User: The target is a flavin reductase family protein from Pseudomonadota: MSLDTRDFRRALGTFATGVTVVTSRGPGGEPLGVTANSFNSVSLDPPLVLFSLDRGAYSLKAFEAAGVFAINILSERQRHLSEGFARSRSDKWRNVAYEVWDTGAPILTDSLASFECLTHSTHDGGDHVIFVGRVQRLRYSEEGLPLLYFRGGYCALGQTE

The starting binder is a nanobody: QVQLQESGGGLVQAGDSLRLSCTTSGSDLYLYTMGWFRQAPGEEREFGASIGDNGYTKYADSVKGRFTISRDNAKNTVYLQMNSLKAEDTAVYYCAAAGEFSSIYFGPPEYWGQGTQVTVSS

Backbone model:
Amino acid sequence: MSLDTRDFRRALGTFATGVTVVTSRGPGGEPLGVTANSFNSVSLDPPLVLFSLDRGAYSLKAFEAAGVFAINILSERQRHLSEGFARSRSDKWRNVAYEVWDTGAPILTDSLASFECLTHSTHDGGDHVIFVGRVQRLRYSEEGLPLLYFRGGYCALGQTE
Amino acid sequence: QVQLQESGGGLVQAGDSLRLSCTTSGSDLYLYTMGWFRQAPGEEREFGASIGDNGYTKYADSVKGRFTISRDNAKNTVYLQMNSLKAEDTAVYYCAAAGEFSSIYFGPPEYWGQGTQVTVSS
């Protein structure tokens, strides 16, 4: 007997998350990016974060080979970036503003936060690969509101107390 | 824009095999994860199988071992080989294309075909 996959997804969806675009560089230096809501913190010492990537993802082998990635936490004004990196490949990077720090991974402009990582380790996550990154550089904004994902849809943060 | 067209459905008897095809048109399809979903009368559409551009496959437990998904990018075609069919496999089968999204919380595919009916009589 196995879990009903629909029930499992619905249960997972009750955990509201931010939305990230995880970026890296391909073997020719080309930018890579994928929308993810699997970001989480791992450790303060050493400073570690993680995300997971579907084993069917086009860019999986490139992310594995790069040895680097950056996590860009999106603001509510950046839903278009989430959709662009989630659904369409053509022109993914057209009109996307970013800078490059030490690894070659794009650091998206105006993100709420960006974490530039060296890949610390990868782990089998069933139909995903878990990437653990050691953060070597970061930037964050003290202003702005997050893009949120809840029950399969984007939403906005309500009034804060 | 991606357009998807299924073919190969029909009426078969339990134990038979059937091969569905999904032909795609539009640009840049090779970046999509392709899949087959199905919907029995009165039920929600449910995941059956998927295949990434890199060839990685996933299957729902109900079809694992009996169904095989494959893709031929040169022909812009995705196939679902269905063996050992059962009455409970009766459904409309939909081809779907999904962009690259980390899938711990699986979002819906961006593009859907019109569906092809598979009916399995006992």

Where do they meet?

Advisor: The binder's CDR3 reaches target Arg9, Thr35, Ala86 and Tyr149. CDR1 lies against target Tyr58 and Arg89, and CDR2 against target Arg55, Gly56 and Asp127. Numbering is sequential along each chain, not an antibody scheme. All structures and binding effects here are computed predictions, not measurements.

User: The first candidate puts methionine in place of Tyr105 and glycine in place of Glu110. The tyrosine touches target Arg9, Leu12, Gly13, Tyr149 and Gly152; the glutamate forms a salt bridge with target Arg87. What happens?

Advisor: The pair is predicted to impair binding greatly, so the start remains the incumbent. No reliable pose emerges, and either the lost ring or the lost charge could be responsible.

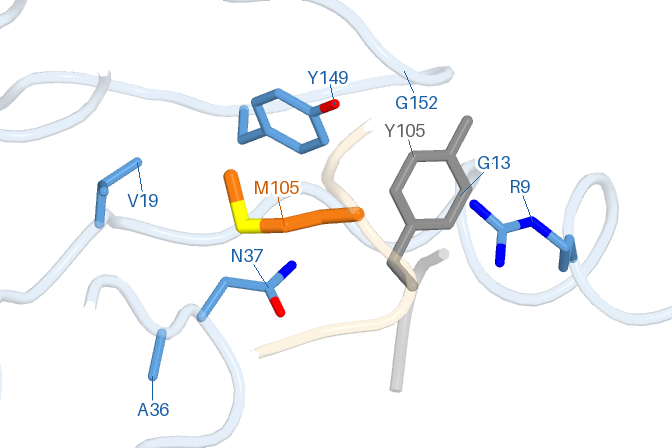
Methionine in place of Tyr105 near target Arg9 and Tyr149, with the old side chain gray, the new one orange and target residues blue. These views use one predicted model apiece and draw its polar contacts as dashes; the text counts only contacts that most of the models share.

User: What about serine in place of Tyr30, which rests against target Tyr58?

Advisor: Predicted binding hardly changes, and the edit is not kept. Serine only grazes that ring, and binder Glu100 loses touch with target Ala57, so both contacts seem dispensable.

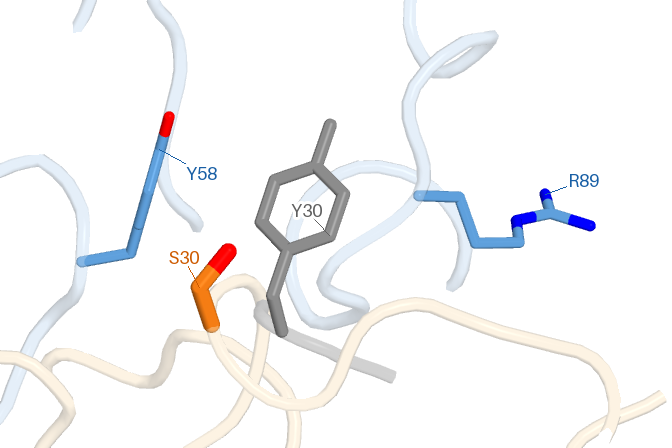
Serine in place of Tyr30, near target Tyr58 and Arg89.

User: And leucine in place of Glu100 with glutamate in place of Phe106? Glu100 touches target Ala57, hydrogen-bonds to target Tyr58, Ser59 and Ala86, and pairs with target Lys92. Phe106 just brushes target Arg9.

Advisor: This candidate is predicted to impair binding severely and is dropped. It cannot be placed with confidence. Leucine cannot reproduce the glutamate's polar network, a plausible cause, though the new charge at 106 may contribute.

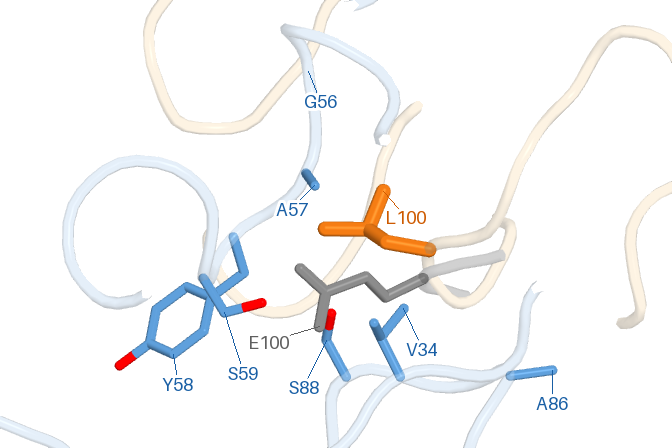
Leucine in place of Glu100, near target Tyr58, Ser59 and Ala86.

User: Binder Tyr56 lies against target Arg55, Gly56 and Asp127. How does methionine in its place fare?

Advisor: It is predicted to impair binding greatly, and the incumbent stays. No dependable pose remains; perhaps a flexible chain cannot replace a flat ring on this surface.

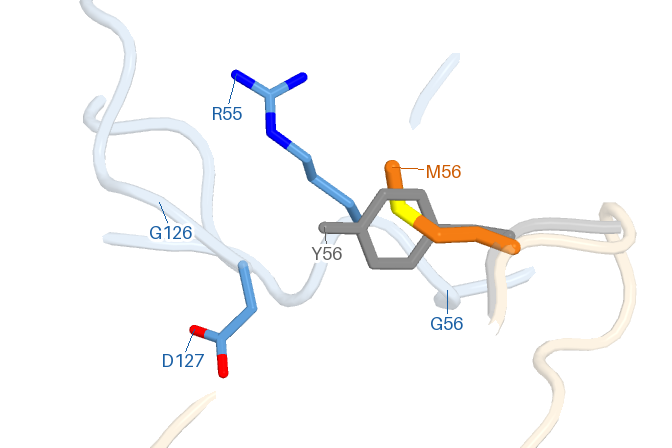
Methionine in place of Tyr56, near target Arg55 and Asp127.

User: What of leucine in place of Phe101, which contacts target Thr35 and Ala86?

Advisor: Binding is predicted to stay about level, so phenylalanine remains. Leucine holds only target Ala86, and binder Leu31 loses target Tyr58. A smaller hydrophobic group apparently suffices.

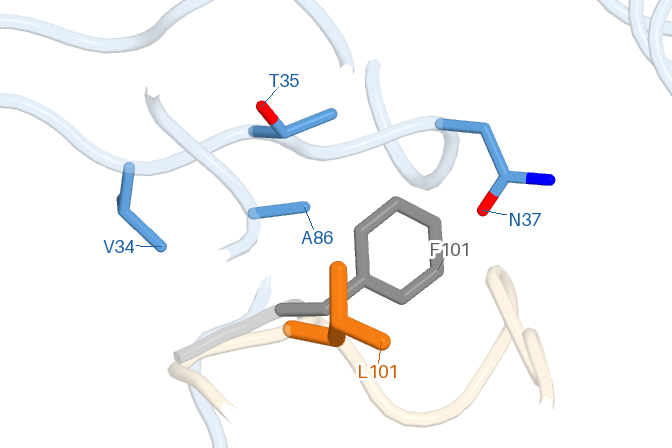
Leucine in place of Phe101, near target Thr35 and Ala86.

User: And tyrosine in place of Asp53, which sits against target Tyr58?

Advisor: This is predicted to improve binding, and the candidate becomes the incumbent. Tyr53 keeps that contact and adds a hydrogen bond between its backbone and that of target Gly56. Binder Asp28 also gains target Arg89 and Ser90. An aromatic neighbour may suit the target's ring better than a carboxylate, helping both loops settle.

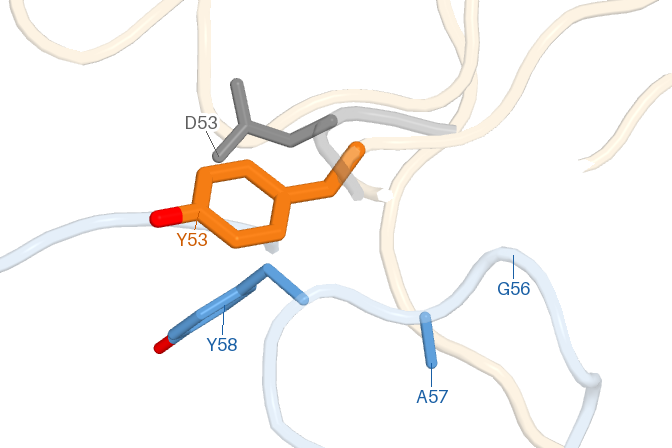
Tyrosine in place of Asp53, near target Gly56 and Tyr58.

User: Binder Ser103 hydrogen-bonds to target Asn37. What does aspartate in its place do?

Advisor: It leaves predicted binding much the same and is not adopted. Aspartate touches that asparagine without the hydrogen bond, suggesting the bond contributes little.

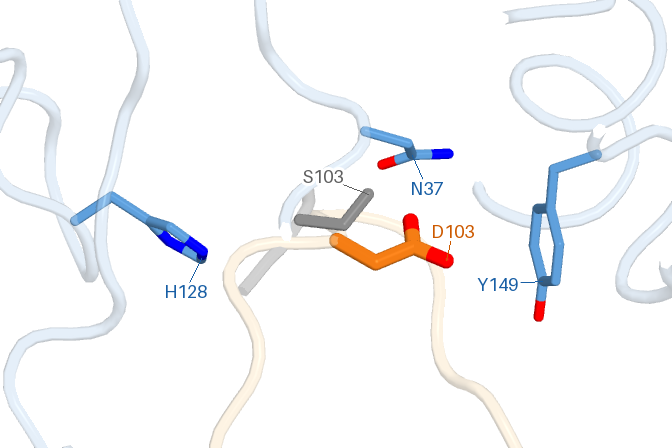
Aspartate in place of Ser103, near target Asn37 and His128.

User: How about valine in place of Asn54 with phenylalanine in place of Tyr105? The asparagine hydrogen-bonds to the backbone of target Arg55; the tyrosine now touches target Arg9, Gly13 and Tyr149.

Advisor: Together they are predicted to impair binding sharply, and neither is kept. The binder has no convincing placement. Each edit removes a hydrogen-bonding group, but their effects cannot be separated.

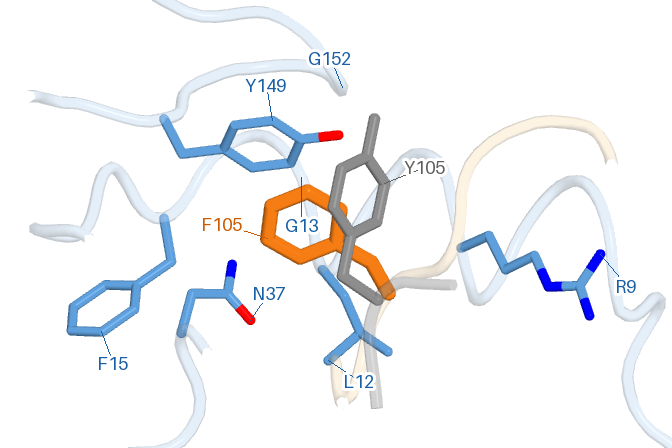
Phenylalanine in place of Tyr105, near target Arg9, Gly13 and Tyr149.

User: What about isoleucine in place of Gly99, which skims target Ala86, Arg87 and Ser88?

Advisor: Isoleucine is predicted to impair binding heavily, so glycine stays. No trustworthy pose results. A branched side chain may crowd this stretch or prevent a bend that CDR3 needs.

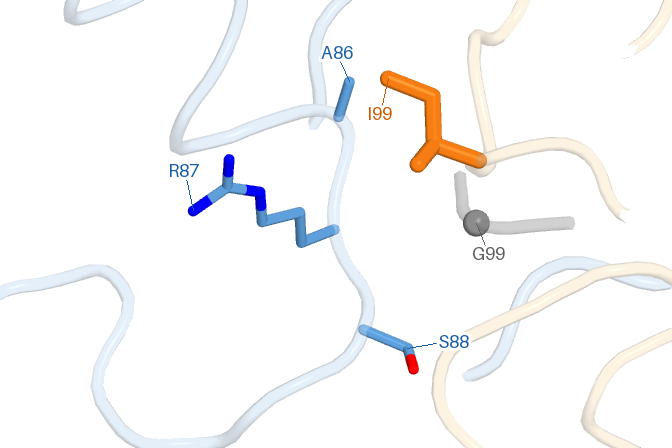
Isoleucine in place of Gly99, near target Ala86, Arg87 and Ser88.

User: Consider glutamine in place of Gly52 with phenylalanine in place of Tyr53. The glycine lightly touches target Gly56, while the tyrosine bonds to that residue's backbone and leans on target Tyr58.

Advisor: The combination is predicted to impair binding greatly and is set aside. Its pose is uncertain. Glutamine may lack room, although the missing tyrosine hydroxyl cannot be excluded as a cause.

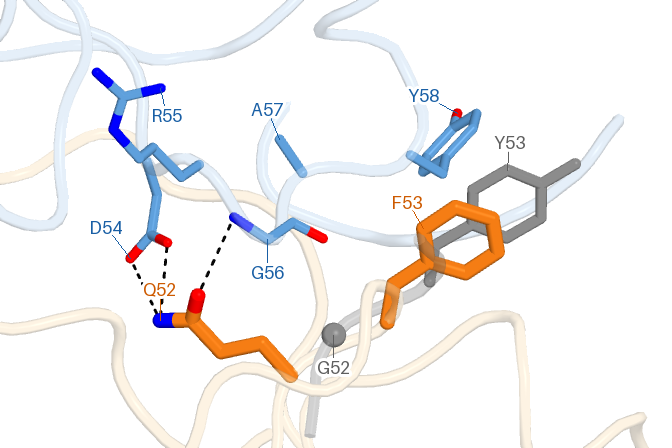
Glutamine in place of Gly52 and phenylalanine in place of Tyr53, near target Gly56 and Tyr58.

User: And glutamine in place of Tyr105, whose ring meets target Arg9, Gly13 and Tyr149?

Advisor: That is predicted to impair binding, so the incumbent holds. Glutamine finds no stable partner, binder Asp28 loses target Arg89, and binder Asp61 loses its bond to target Ser2. In this incumbent, the ring may help steady the wider pose.

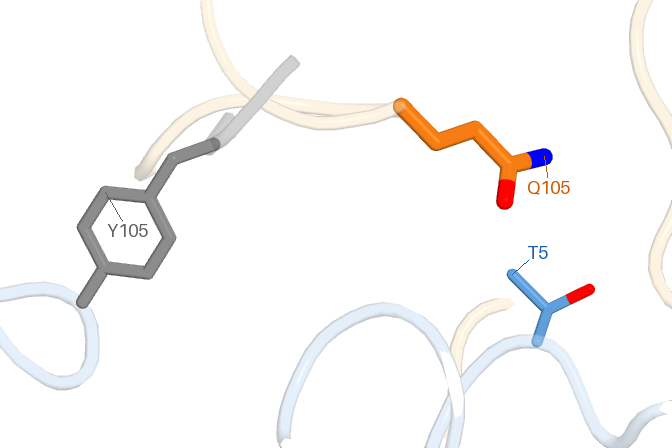
Glutamine in place of Tyr105 near target Thr5, with the old binder overlaid on the new pose.

User: What about arginine in place of Leu31 with glycine in place of Ser102? The leucine touches target Tyr58 and Ser88, bonding to the latter through its backbone. The serine hydrogen-bonds to the backbones of target Thr35 and Ser52 and touches target Leu53.

Advisor: These edits are predicted to improve binding, and both enter the incumbent. Arg31 lies along target Tyr58, Ser88 and Ser90, while Gly102 makes backbone hydrogen bonds with target Thr35 and Ser38. Binder Ile104 gains target His128, and binder Phe106 takes over target Thr35 from binder Phe101. Arginine may suit the polar loop and glycine may let CDR3 reseat, but the credit cannot be divided from this candidate.

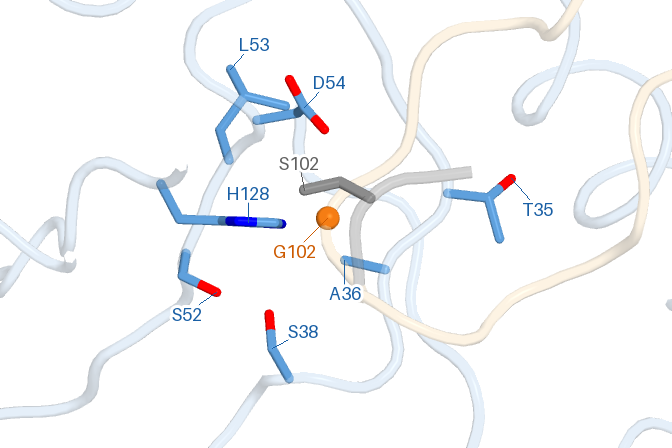
Glycine in place of Ser102, near target Thr35, Ser38 and Ser52.

User: Binder Tyr105 now contacts target Arg9, Leu12, Gly13 and Tyr149 and hydrogen-bonds to target Asn37. What follows from asparagine in its place?

Advisor: Little change in binding is predicted, and tyrosine is retained. Asparagine still reaches target Arg9 and Leu12. The ring may matter less in the altered loop, but the contrast with glutamine could reflect either the side chain or the incumbent.

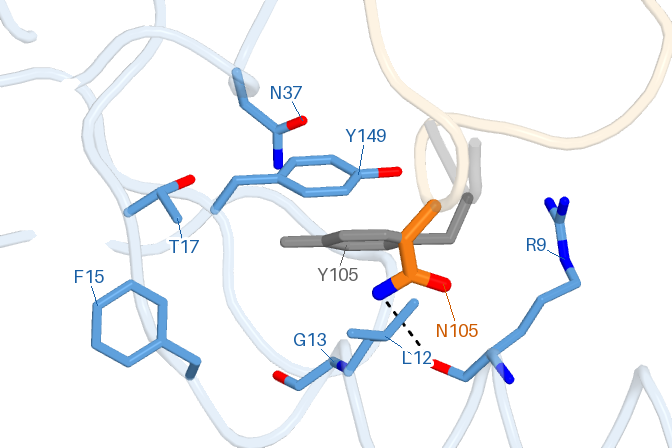
Asparagine in place of Tyr105, near target Arg9, Leu12 and Asn37.

User: How does alanine in place of Tyr56 do? That ring currently rests on target Arg55 and Asp127.

Advisor: Alanine is predicted to impair binding and is discarded. It makes only glancing contact with target Arg55 and Gly56, probably being too short to cover the patch.

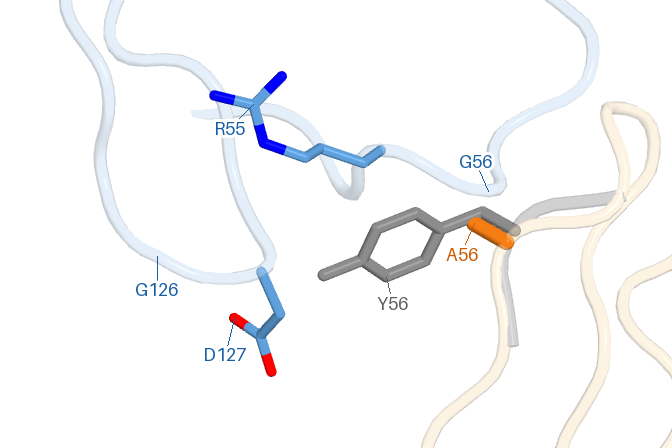
Alanine in place of Tyr56, near target Arg55, Gly56 and Asp127.

User: And methionine in place of Arg31, which runs along target Tyr58, Ser88 and Ser90?

Advisor: Arginine stays, because the edit is predicted to impair binding. Methionine keeps those neighbours and adds target Arg89, so local contacts do not explain the result. Losses elsewhere may matter: binder Tyr105 leaves target Gly13, and binder Tyr111 loses its hydrogen bond to target Arg89.

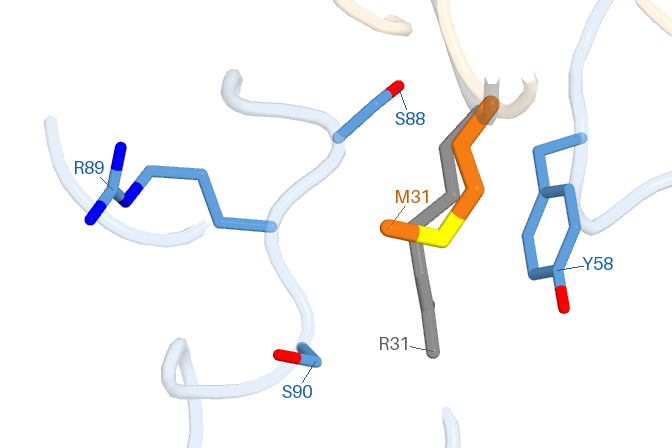
Methionine in place of Arg31, near target Tyr58, Ser88, Arg89 and Ser90.

User: What of glycine in place of Ser103, the hydrogen-bond partner of target Asn37?

Advisor: Glycine is predicted to improve binding and is carried forward. Its backbone bonds to target Ser52 and His128. Binder Thr33 gains a bond to target Gly56, and binder Phe101 meets target Thr35 and Ala36, though binder Ile104 and Tyr105 give up some contacts. Since aspartate makes little difference here, having no side chain may be what allows a closer backbone fit.

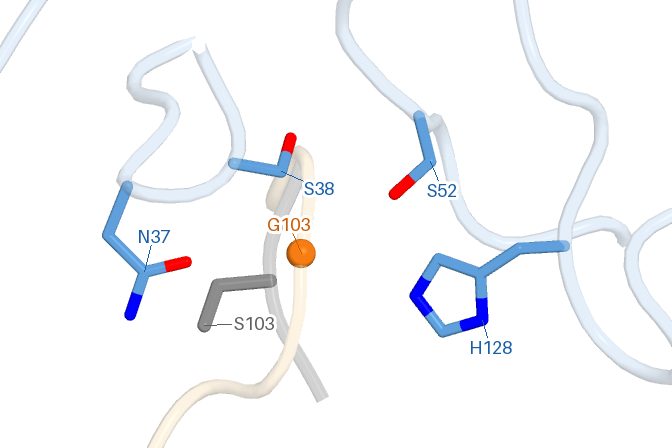
Glycine in place of Ser103, near target Asn37, Ser52 and His128.

User: Binder Tyr32 sits against target Ser88 and Arg89. What happens with arginine in its place?

Advisor: It is predicted to impair binding severely and is not taken up. Arginine scarcely reaches either residue, and binder Asp28 and Arg31 lose contacts with the same target loop. Repulsion from target Arg89 is a plausible reason.

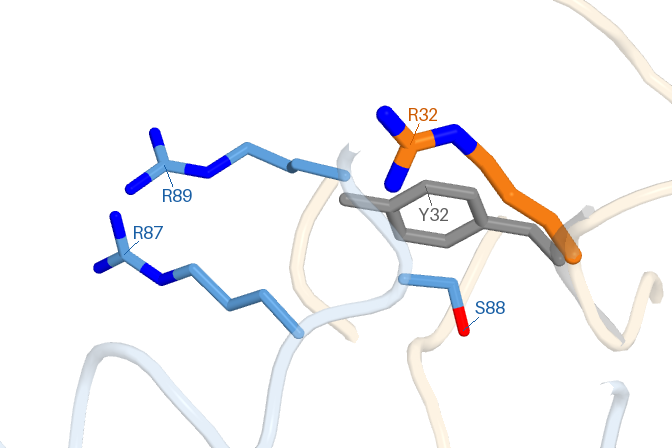
Arginine in place of Tyr32, near target Arg87, Ser88 and Arg89.

User: And leucine in place of Tyr56, which covers target Arg55 and Asp127?

Advisor: The edit is predicted to impair binding, leaving the incumbent unchanged. Leucine retains only target Arg55, and binder Thr33 loses its bond to target Gly56. Taken with methionine and alanine, this suggests that an aliphatic group cannot replace tyrosine's broad ring and polar tip.

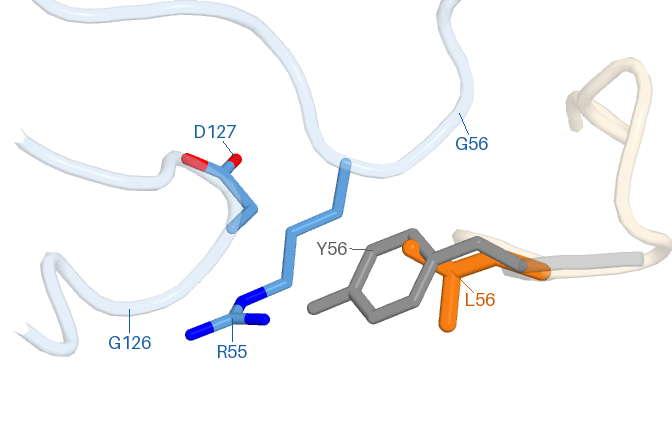
Leucine in place of Tyr56, near target Arg55 and Asp127.

User: Which design is best overall?

Advisor: The incumbent, with arginine in place of Leu31, tyrosine in place of Asp53, and glycines in place of Ser102 and Ser103. Together these are predicted to improve binding greatly over the start, with a confidently modelled interface.

Its sequence is: QVQLQESGGGLVQAGDSLRLSCTTSGSDLYRYTMGWFRQAPGEEREFGASIGYNGYTKYADSVKGRFTISRDNAKNTVYLQMNSLKAEDTAVYYCAAAGEFGGIYFGPPEYWGQGTQVTVSS

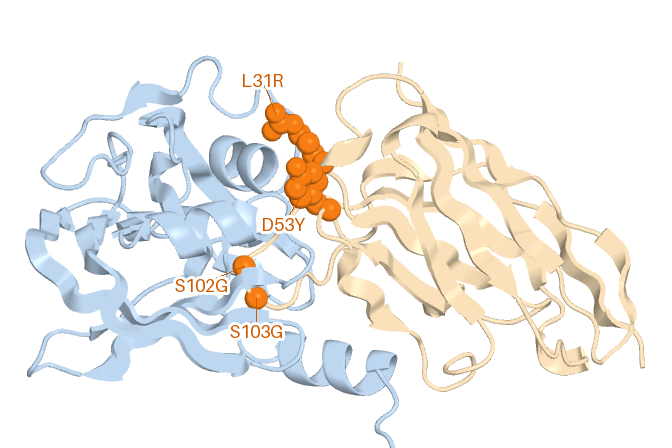
The whole final complex, with the target pale blue, the binder pale orange and side chains that differ from the start as orange spheres.

User: What does this target want from a binder?

Advisor: In CDR3, the predictions favor glycine at 99, 102 and 103, with the last two offering backbone hydrogen bonds to target Thr35, Ser38 and Ser52. Binder Glu100 and Glu110 pair with target Lys92 and Arg87, while hydrophobic Ile104 and Phe106 on the binder cover target Arg9 and Leu12. Position 101 tolerates leucine, and 105 tolerates asparagine in the incumbent where it is tried.

In CDR2, they favor tyrosines at 53 and 56, against target Tyr58 and Arg55 respectively, with binder Lys58 bridging to target Asp54 and Asp127. In CDR1, they favor arginine at 31 and tyrosine at 32 along the target loop around Ser88.

They disfavor aliphatic residues at 56, bulk at 99, arginine at 32, methionine at 31 and glutamine at 105. Enlarging binder Gly52 or stripping the polar groups from binder Asn54, Glu100 or Glu110 also looks risky, though that evidence comes only from paired edits.